Designing a nanobody against a head-tail adaptor protein

A negatively charged glutamate sits on a helix of our target, a head-tail adaptor protein, beside strands that carry lysine, leucine and phenylalanine. What should a nanobody present to such a mixed surface? All the structures and binding effects that follow are computed, and none is a laboratory measurement.

Target sequence: MKIAPLNQRVLFKKRVITQDDIGNETSQFTNLFSRWASVNQANSDEIFEVGQTKRKLQLIVTLRYDSEVASLDTTNTQLIFQGKSFNILSIDHVFFEKKMVKCRVEEEP

Starting nanobody: QVQLVESGGALVQPGGSLRLSCAASGFTFRLNYMRWYRQAPGKEREWVAGMLSGGSYISYEDSVKGRFTISRDDARNTVYLQMNSLKPEDTAVYYCNVLIDEEYWGQGTQVTVSS

Modelled complex:
């Protein structure tokens, strides 16, 4: 099984709480790292319908095995693809004998 | 302009210790995730460690956990890498890195672990 070319760019961000100079807490997203990836839709072509069943877009993001990605604590971590934010549902870093990492991600509104 | 300058690289014996520094300028240091990478001759550049301010997120590559410690001084815009129990496999050029609108790299500092 071989993955399509890694020609898409994804960015990982982490939400952090910091204090300003006077002690107020603020919440912001800070860039962690970016990677080349293959991005494929995971769910069917379900259309968003007002008032009834909703299905968020899910993607499978596949990238070369990378110890930084494999060590990532996904709590408060987002993946950005083409300007849209995705929550990381799972990371499989033992995929294909540790040659690839597969992330399943879901769109955040 | 973003500038990263590493220092502290040296020749050390196996089992020794060394502390690297990376002085940063041209961006808001305390708001950014600072990383260390290394590249041994003939190998791909590999991630070593990363740290957000206040220690809210710290991460290490498995082979350096317990031996290396990343730290930062936000008042001095400097990130450090304390390297203990050094092994010949740690021989590499060590780079400081930050991702803002794009990735920025220092010129690197050479660490050589040899008996």
């Amino acid at each position: 099984m071989k993955i399509a070319p890694l020609n898409q760019r994804v960015l990982f961000k982490k939400r952090v709480i910091t204090q300003d100079d006077i002690g107020n807490e603020t919440s912001q997203f800070t860039n962690l790292f970016s990677r080349w990836a293959s991005v494929n839709q995971a769910n069917s072509d379900e259309i968003f319908e007002v008032g009834q069943t909703k299905r968020k877009l899910q993607l499978i993001v596949t990238l070369r095995y990378d110890s930084e990605v494999a060590s990532l604590d996904t709590t408060n971590t987002q993946l950005i693809f083409q300007g849209k934010s995705f929550n990381i549902l799972s990371i499989d870093h033992v995929f294909f004998e540790k040659k690839m990492v597969k992330c399943r991600v879901e769109e955040e509104p | 302009q973003v500038q990263l300058v590493e220092s502290g690289g040296a020749l050390v014996q196996p089992g020794g210790s060394l502390r690297l520094s990376c002085a940063a300028s041209g961006f808001t240091f305390r708001l950014n995730y600072m990383r260390w990478y290394r590249q041994a001759p003939g190998k791909e550049r590999e991630w070593v460690a990363g740290m957000l301010s206040g220690g809210s997120y710290i991460s290490y590559e498995d082979s350096v956990k317990g031996r290396f410690t990343i730290s930062r001084d936000d008042a001095r815009n400097t990130v450090y890498l304390q390297m203990n129990s050094l092994k010949p496999e740690d021989t590499a050029v060590y780079y400081c890195n930050v991702l803002i609108d794009e990735e920025y790299w220092g010129q690197g500092t050479q660490v050589t672990v040899s008996s």

Numbering runs sequentially along each chain, without an antibody scheme. The glutamate is target E68, which meets binder R35 through a salt bridge and framework residues Y37 and W47 through hydrogen bonds. The binder's CDR loops lie against the strands, mainly around target K14 and T30 to F33. Every change is made in the binder, and each variant is compared with the running best.

1. What does Y57F, which removes a hydroxyl in CDR2, do to the starting design? Prediction: computed binding goes up. The tyrosine rests against target K14 and L32; the phenylalanine keeps both and adds target F33, S71 and L72. Without a polar tip, the ring probably settles more easily into this largely nonpolar patch. Nearby, binder Y33 replaces Y37 as a hydrogen-bond partner of target E68, and binder W47 loses contact with target S71. This variant becomes the running best.

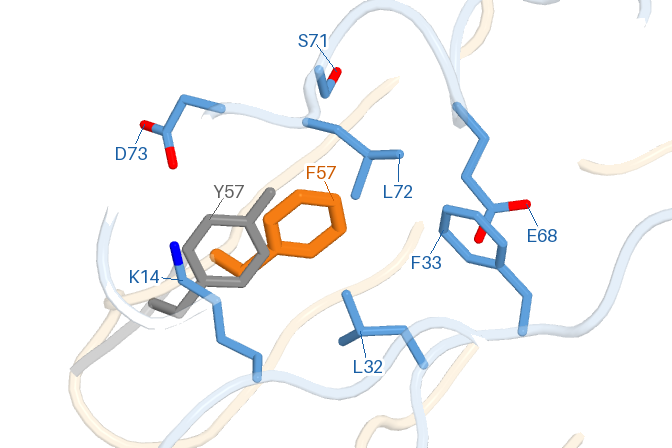
Y57F near target K14, L32, F33 and L72, with the old side chain gray, the new one orange and the target's residues blue. Each close-up shows one of several predicted models, with close polar atoms joined by dashes; a bond that most other predictions lack is treated as absent in the text.

2. What about L52M in CDR2 together with I100L in CDR3? Prediction: the pair is expected to hurt. Methionine touches the same target K14, V16 and T30 as leucine, and position 100 keeps its backbone hydrogen bond to target N31. The contacts do not explain the loss, and neither change is kept.

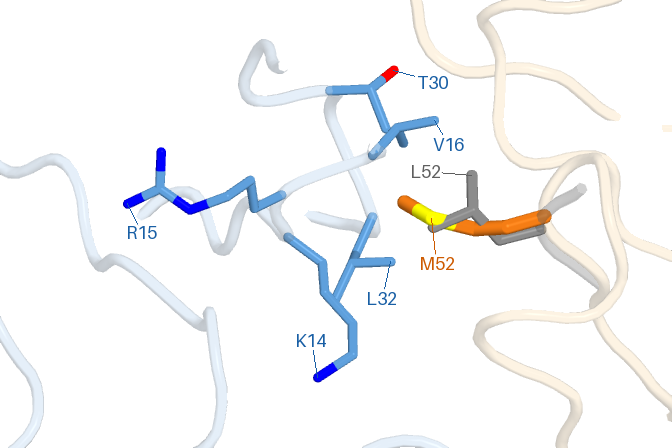
L52M with target K14, V16 and T30.

3. Suppose we make L31I in CDR1 and S59T in CDR2? Prediction: the combination is computed to be favorable. Isoleucine gives up contact with target T18 but retains target Q28 and the backbone hydrogen bond to target T30. Serine 59 only grazes target E68 and S71, whereas threonine, one methyl larger, sits against E68. That closer fit may help, though the two effects cannot be separated. Both changes carry forward.

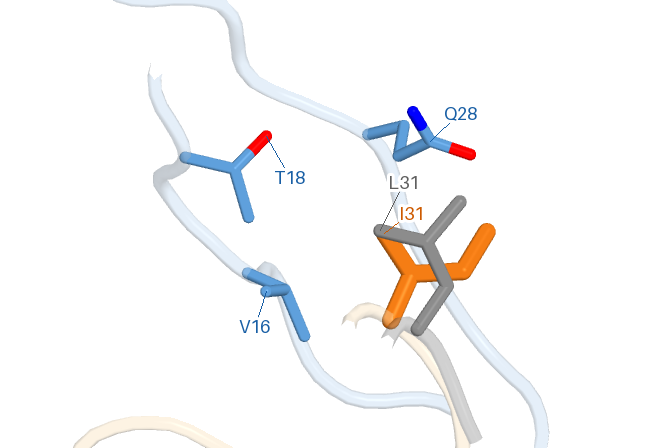
L31I with target V16, T18 and Q28.

4. How does Y33D in CDR1 fare? Prediction: computed binding goes down sharply. The tyrosine lies against target L32 and F33 and hydrogen-bonds to target E68; with aspartate, no reliable complex emerges. The likely reason is that a short acid cannot cover the nonpolar pair and brings negative charge near a glutamate. We keep the tyrosine.

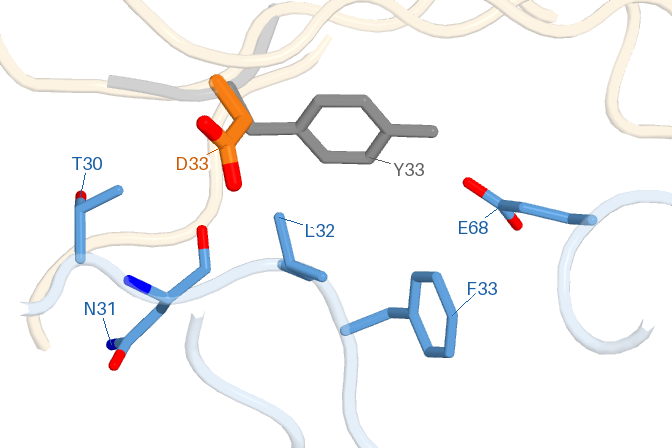
Y33D laid onto the earlier design's pose, with target L32, F33 and E68.

5. What follows from R35H in CDR1 with F57L in CDR2? Prediction: together they are expected to hurt badly. Binder R35 forms a salt bridge with target E68, despite lying near the target's own positive R35, and binder F57 fills the patch around target L32 and L72. Histidine is shorter and mostly neutral, and leucine lacks a flat ring. Either could explain why the variant has no dependable pose, and we discard it.

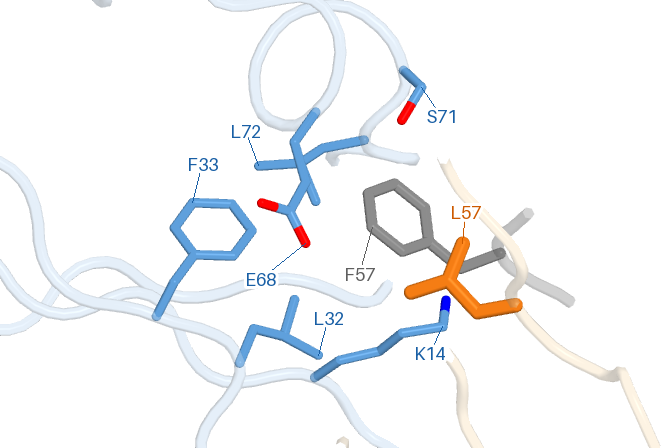
F57L with target K14, L32, F33 and L72.

6. And if F57L is paired with R35W? Prediction: this is computed to be strongly unfavorable. Again the binder cannot be placed with confidence. Tryptophan offers bulk but no charge for target E68, and the ring at binder position 57 is still missing. Since both this variant and the last contain F57L, we cannot isolate the role of position 35. The running best stands.

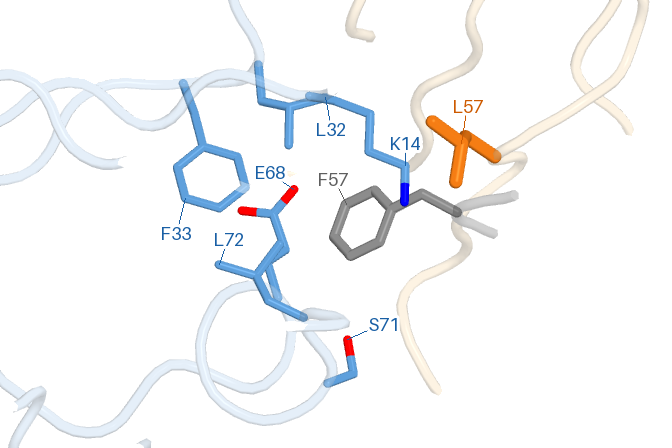
F57L beside target L32, F33, S71 and L72.

7. What happens with R35Y and, in CDR3, L99I? Prediction: computed binding goes down by a large margin. No credible pose remains, even with binder F57 in place. Tyrosine cannot form the salt bridge to target E68, while isoleucine reshapes a side chain that rests on target N31 and F33. Both may contribute, and neither is adopted.

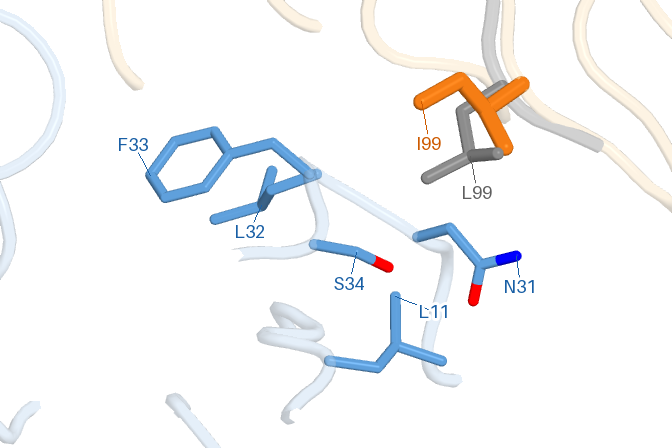
L99I laid onto the earlier design's pose, with target N31, L32 and F33.

8. What if F57Y and T59S restore two starting residues in CDR2? Prediction: the reversal is expected to hurt greatly. Tyrosine keeps target K14 but leaves L32, F33, S71 and L72, turning to target D73 and hydrogen-bonding to its backbone. Serine lets go of target E68 and just brushes S71, and the hydrogen bond to E68 passes from binder Y33 back to Y37. A new polar contact apparently does not repay the lost packing, so F57 and T59 stay.

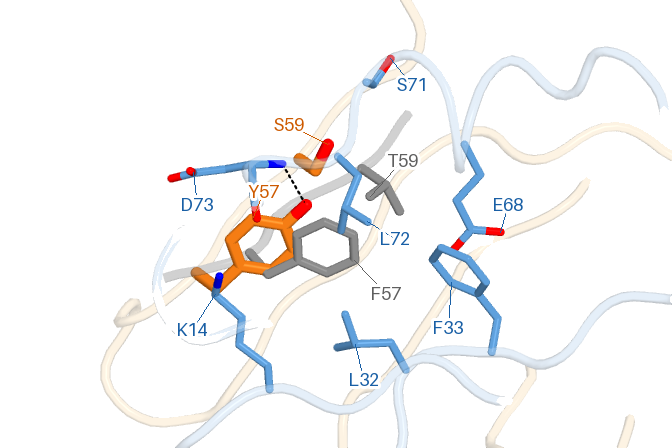
F57Y and T59S with target K14, E68, S71 and D73.

9. How about F57N on its own? Prediction: the change is computed to be highly unfavorable. The phenylalanine's contacts with target K14, L32, F33, S71 and L72 give way to an uncertain pose. Asparagine is small and polar, and presumably leaves the patch poorly filled. Here position 57 alone accounts for the loss, and the variant is dropped.

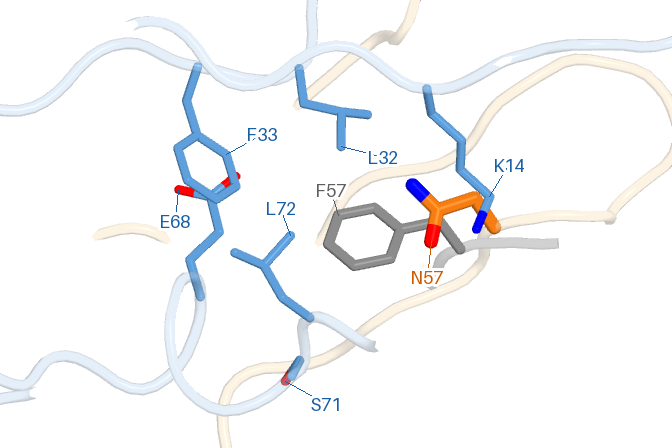
F57N with target K14, L32, F33 and L72.

10. Where does R35K with F57Y take us? Prediction: computed binding goes down. Lysine preserves the salt bridge to target E68 and adds a hydrogen bond to the backbone of target L32. Tyrosine touches target K14, L32 and D73 but misses F33, S71 and L72. Target E68 gains binder Y37 while losing its hydrogen bonds to Y33 and W47 and its contact with T59. The surviving pose suggests that positive charge suits position 35, although lysine is not tested alone. Neither change carries forward.

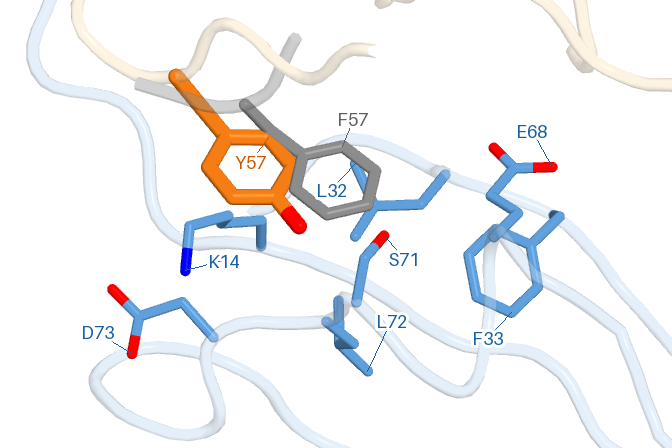
F57Y with target K14, L32 and D73.

11. What does the single change F57K do? Prediction: it is expected to hurt severely. Lysine's long chain still lies along target K14 and L32, and it hydrogen-bonds to the backbone of target S71, but target F33 and L72 are lost. Binder Y33 and T59 disengage from target E68, with T59 moving to S71. A flexible chain seems a poor substitute for the ring, and its charge near target K14 may add a cost. Phenylalanine remains.

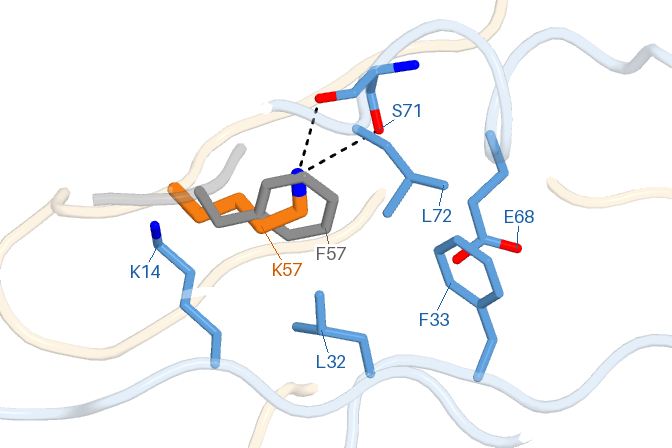
F57K with target K14, L32 and S71.

12. What comes of N32Y in CDR1 and S53Q in CDR2? Prediction: computed binding goes up. Tyrosine only skims target T30, as asparagine does. Glutamine makes a faint contact with target I17, where serine has no lasting partner. Such marginal contacts do not explain the gain or tell us which change supplies it. Both join the running best.

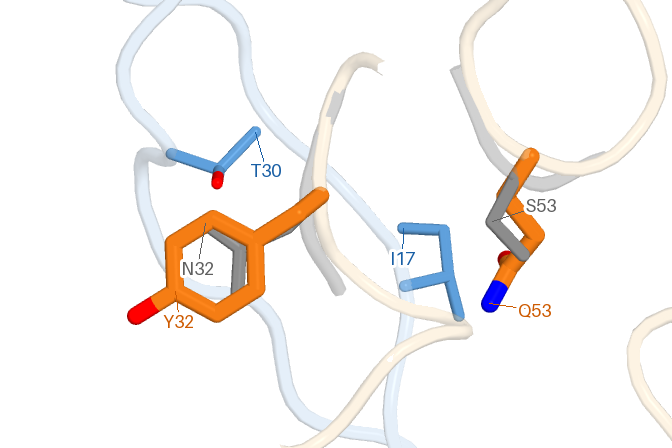
S53Q and N32Y with target I17 and T30.

13. Suppose I31L in CDR1 accompanies F57A in CDR2? Prediction: the pair is computed to be very unfavorable. In the running best, binder I31 touches target V16 and hydrogen-bonds through its backbone to target T30; the variant has no trustworthy pose. Leucine at 31 is compatible with the starting complex, so suspicion falls mainly on alanine, whose lone methyl cannot fill the ring's space. We keep neither.

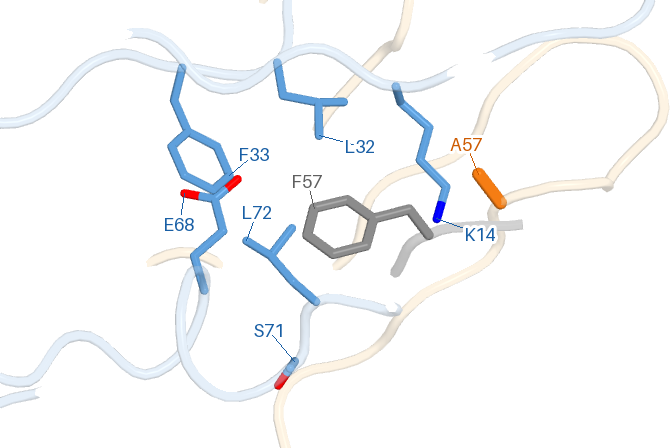
F57A with target K14, L32, F33 and L72.

14. What about the neighboring CDR2 changes S56P and F57G? Prediction: computed binding goes down steeply, and the pose becomes unreliable. Binder S56 has only a glancing contact with target K14, but proline restricts the backbone. Glycine loosens the next position and removes the side chain that reaches target L32, F33 and L72. Loop shape and packing may both suffer, and the running best is unchanged.

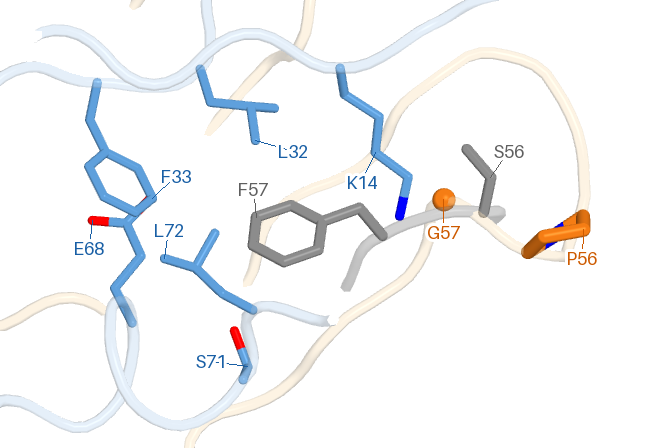
F57G and S56P with target K14, L32, F33 and L72.

15. How do Y33I in CDR1 and I100L in CDR3 fare together? Prediction: they are expected to hurt substantially. No convincing complex forms. Isoleucine is nonpolar, but lacks tyrosine's broad face for target L32 and F33 and its hydroxyl for target E68. Because I100L keeps its backbone bond to target N31 in variant 2, Y33I is the likelier cause. Both are set aside.

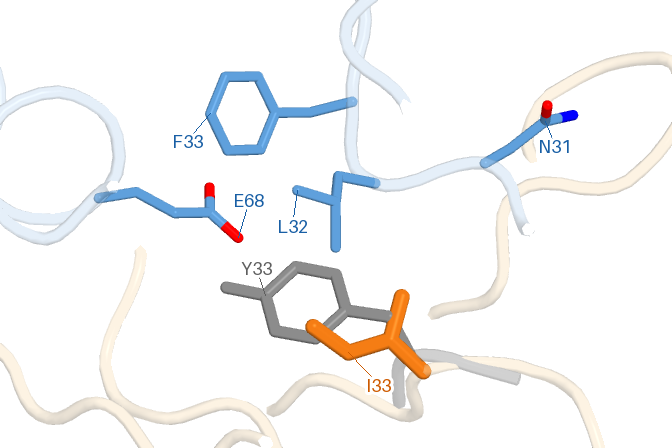
Y33I with target L32, F33 and E68.

16. And L52K in CDR2 with L99A in CDR3? Prediction: this combination is computed to be markedly unfavorable, with no secure placement of the binder. Binder L52 lies on target K14, V16 and T30, where lysine would bring like charges together. Alanine is probably too short to replace L99 against target N31 and F33. We cannot divide the blame, and both leucines stay.

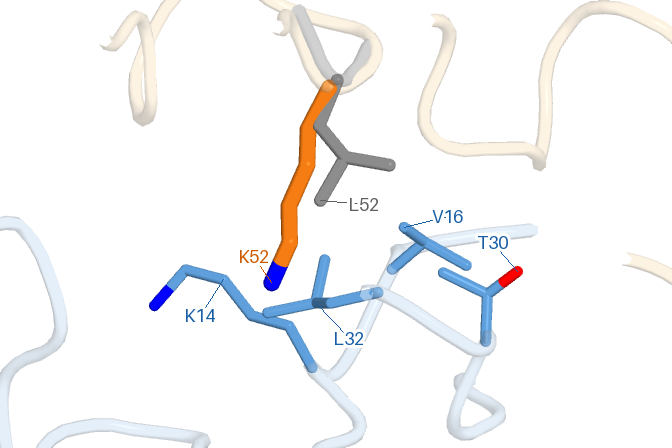
L52K laid onto the earlier design's pose, with target K14, V16 and T30.

17. What is the effect of R30Y and Y32F, both in CDR1? Prediction: computed binding stays about level. Arginine grazes target I17 and T18, while tyrosine makes firmer contact with T18. At binder position 32, either ring hardly reaches target T30. These edge positions appear tolerant, unless the two effects cancel. The running best is retained.

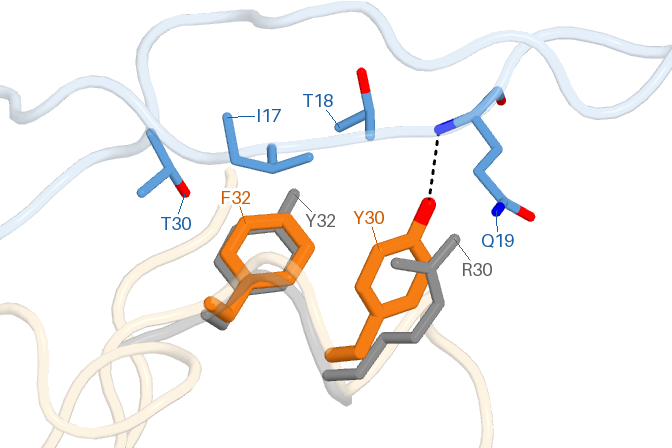
R30Y and Y32F with target I17, T18 and T30.

18. What does L99I in CDR3 do by itself? Prediction: it is expected to hurt. Isoleucine touches the same target N31 and F33, so the contacts offer no clear reason; branching nearer the backbone may fit less well. The pose survives, which suggests that R35Y contributes to the larger loss in variant 7. Leucine stays.

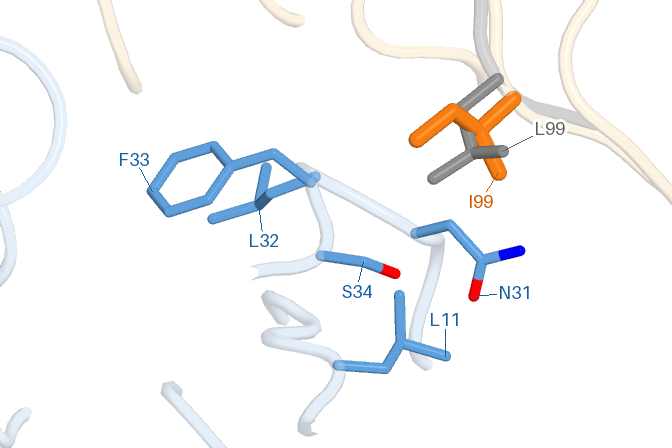
L99I with target N31, L32 and F33.

The best design overall is variant 12, carrying L31I, N32Y, S53Q, Y57F and S59T. Its predicted binding is far better than that of the start, and its interface is modelled with confidence.

Final nanobody: QVQLVESGGALVQPGGSLRLSCAASGFTFRIYYMRWYRQAPGKEREWVAGMLQGGSFITYEDSVKGRFTISRDDARNTVYLQMNSLKPEDTAVYYCNVLIDEEYWGQGTQVTVSS

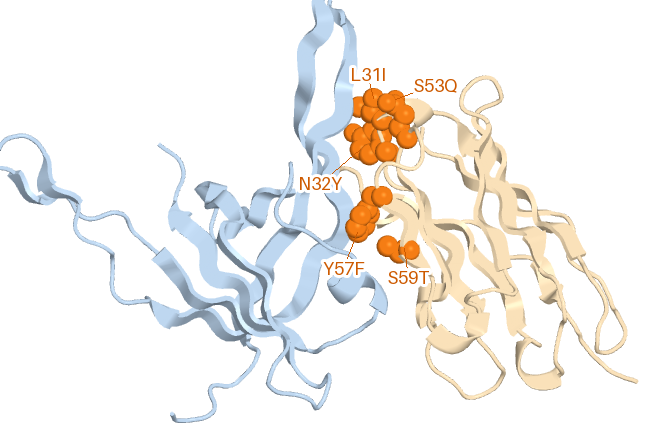
The whole final complex, with the target pale blue, the binder pale orange and side chains that differ from the start as orange spheres.

So what does this target want? The predictions favor phenylalanine at binder position 57, in the patch formed by target K14, L32, F33, S71 and L72. They favor tyrosine at 33, covering target L32 and F33 while reaching E68. That glutamate is also met by binder W47, T59 and a positive side chain at 35, though the evidence for R35 comes only from paired changes. Leucines at binder 52 and 99 suit the strands, and backbone hydrogen bonds join binder I31, I100 and Y60 to target T30, N31 and S67, respectively. Binder positions 30 and 32 seem more forgiving.

The predictions argue against small, polar or charged residues at 57, even tyrosine, and against losing the ring at 33, the charge at 35 or the leucine shape at 99. Where a nonpolar side chain already fits, they favor preserving that fit over trading it for a new hydrogen bond.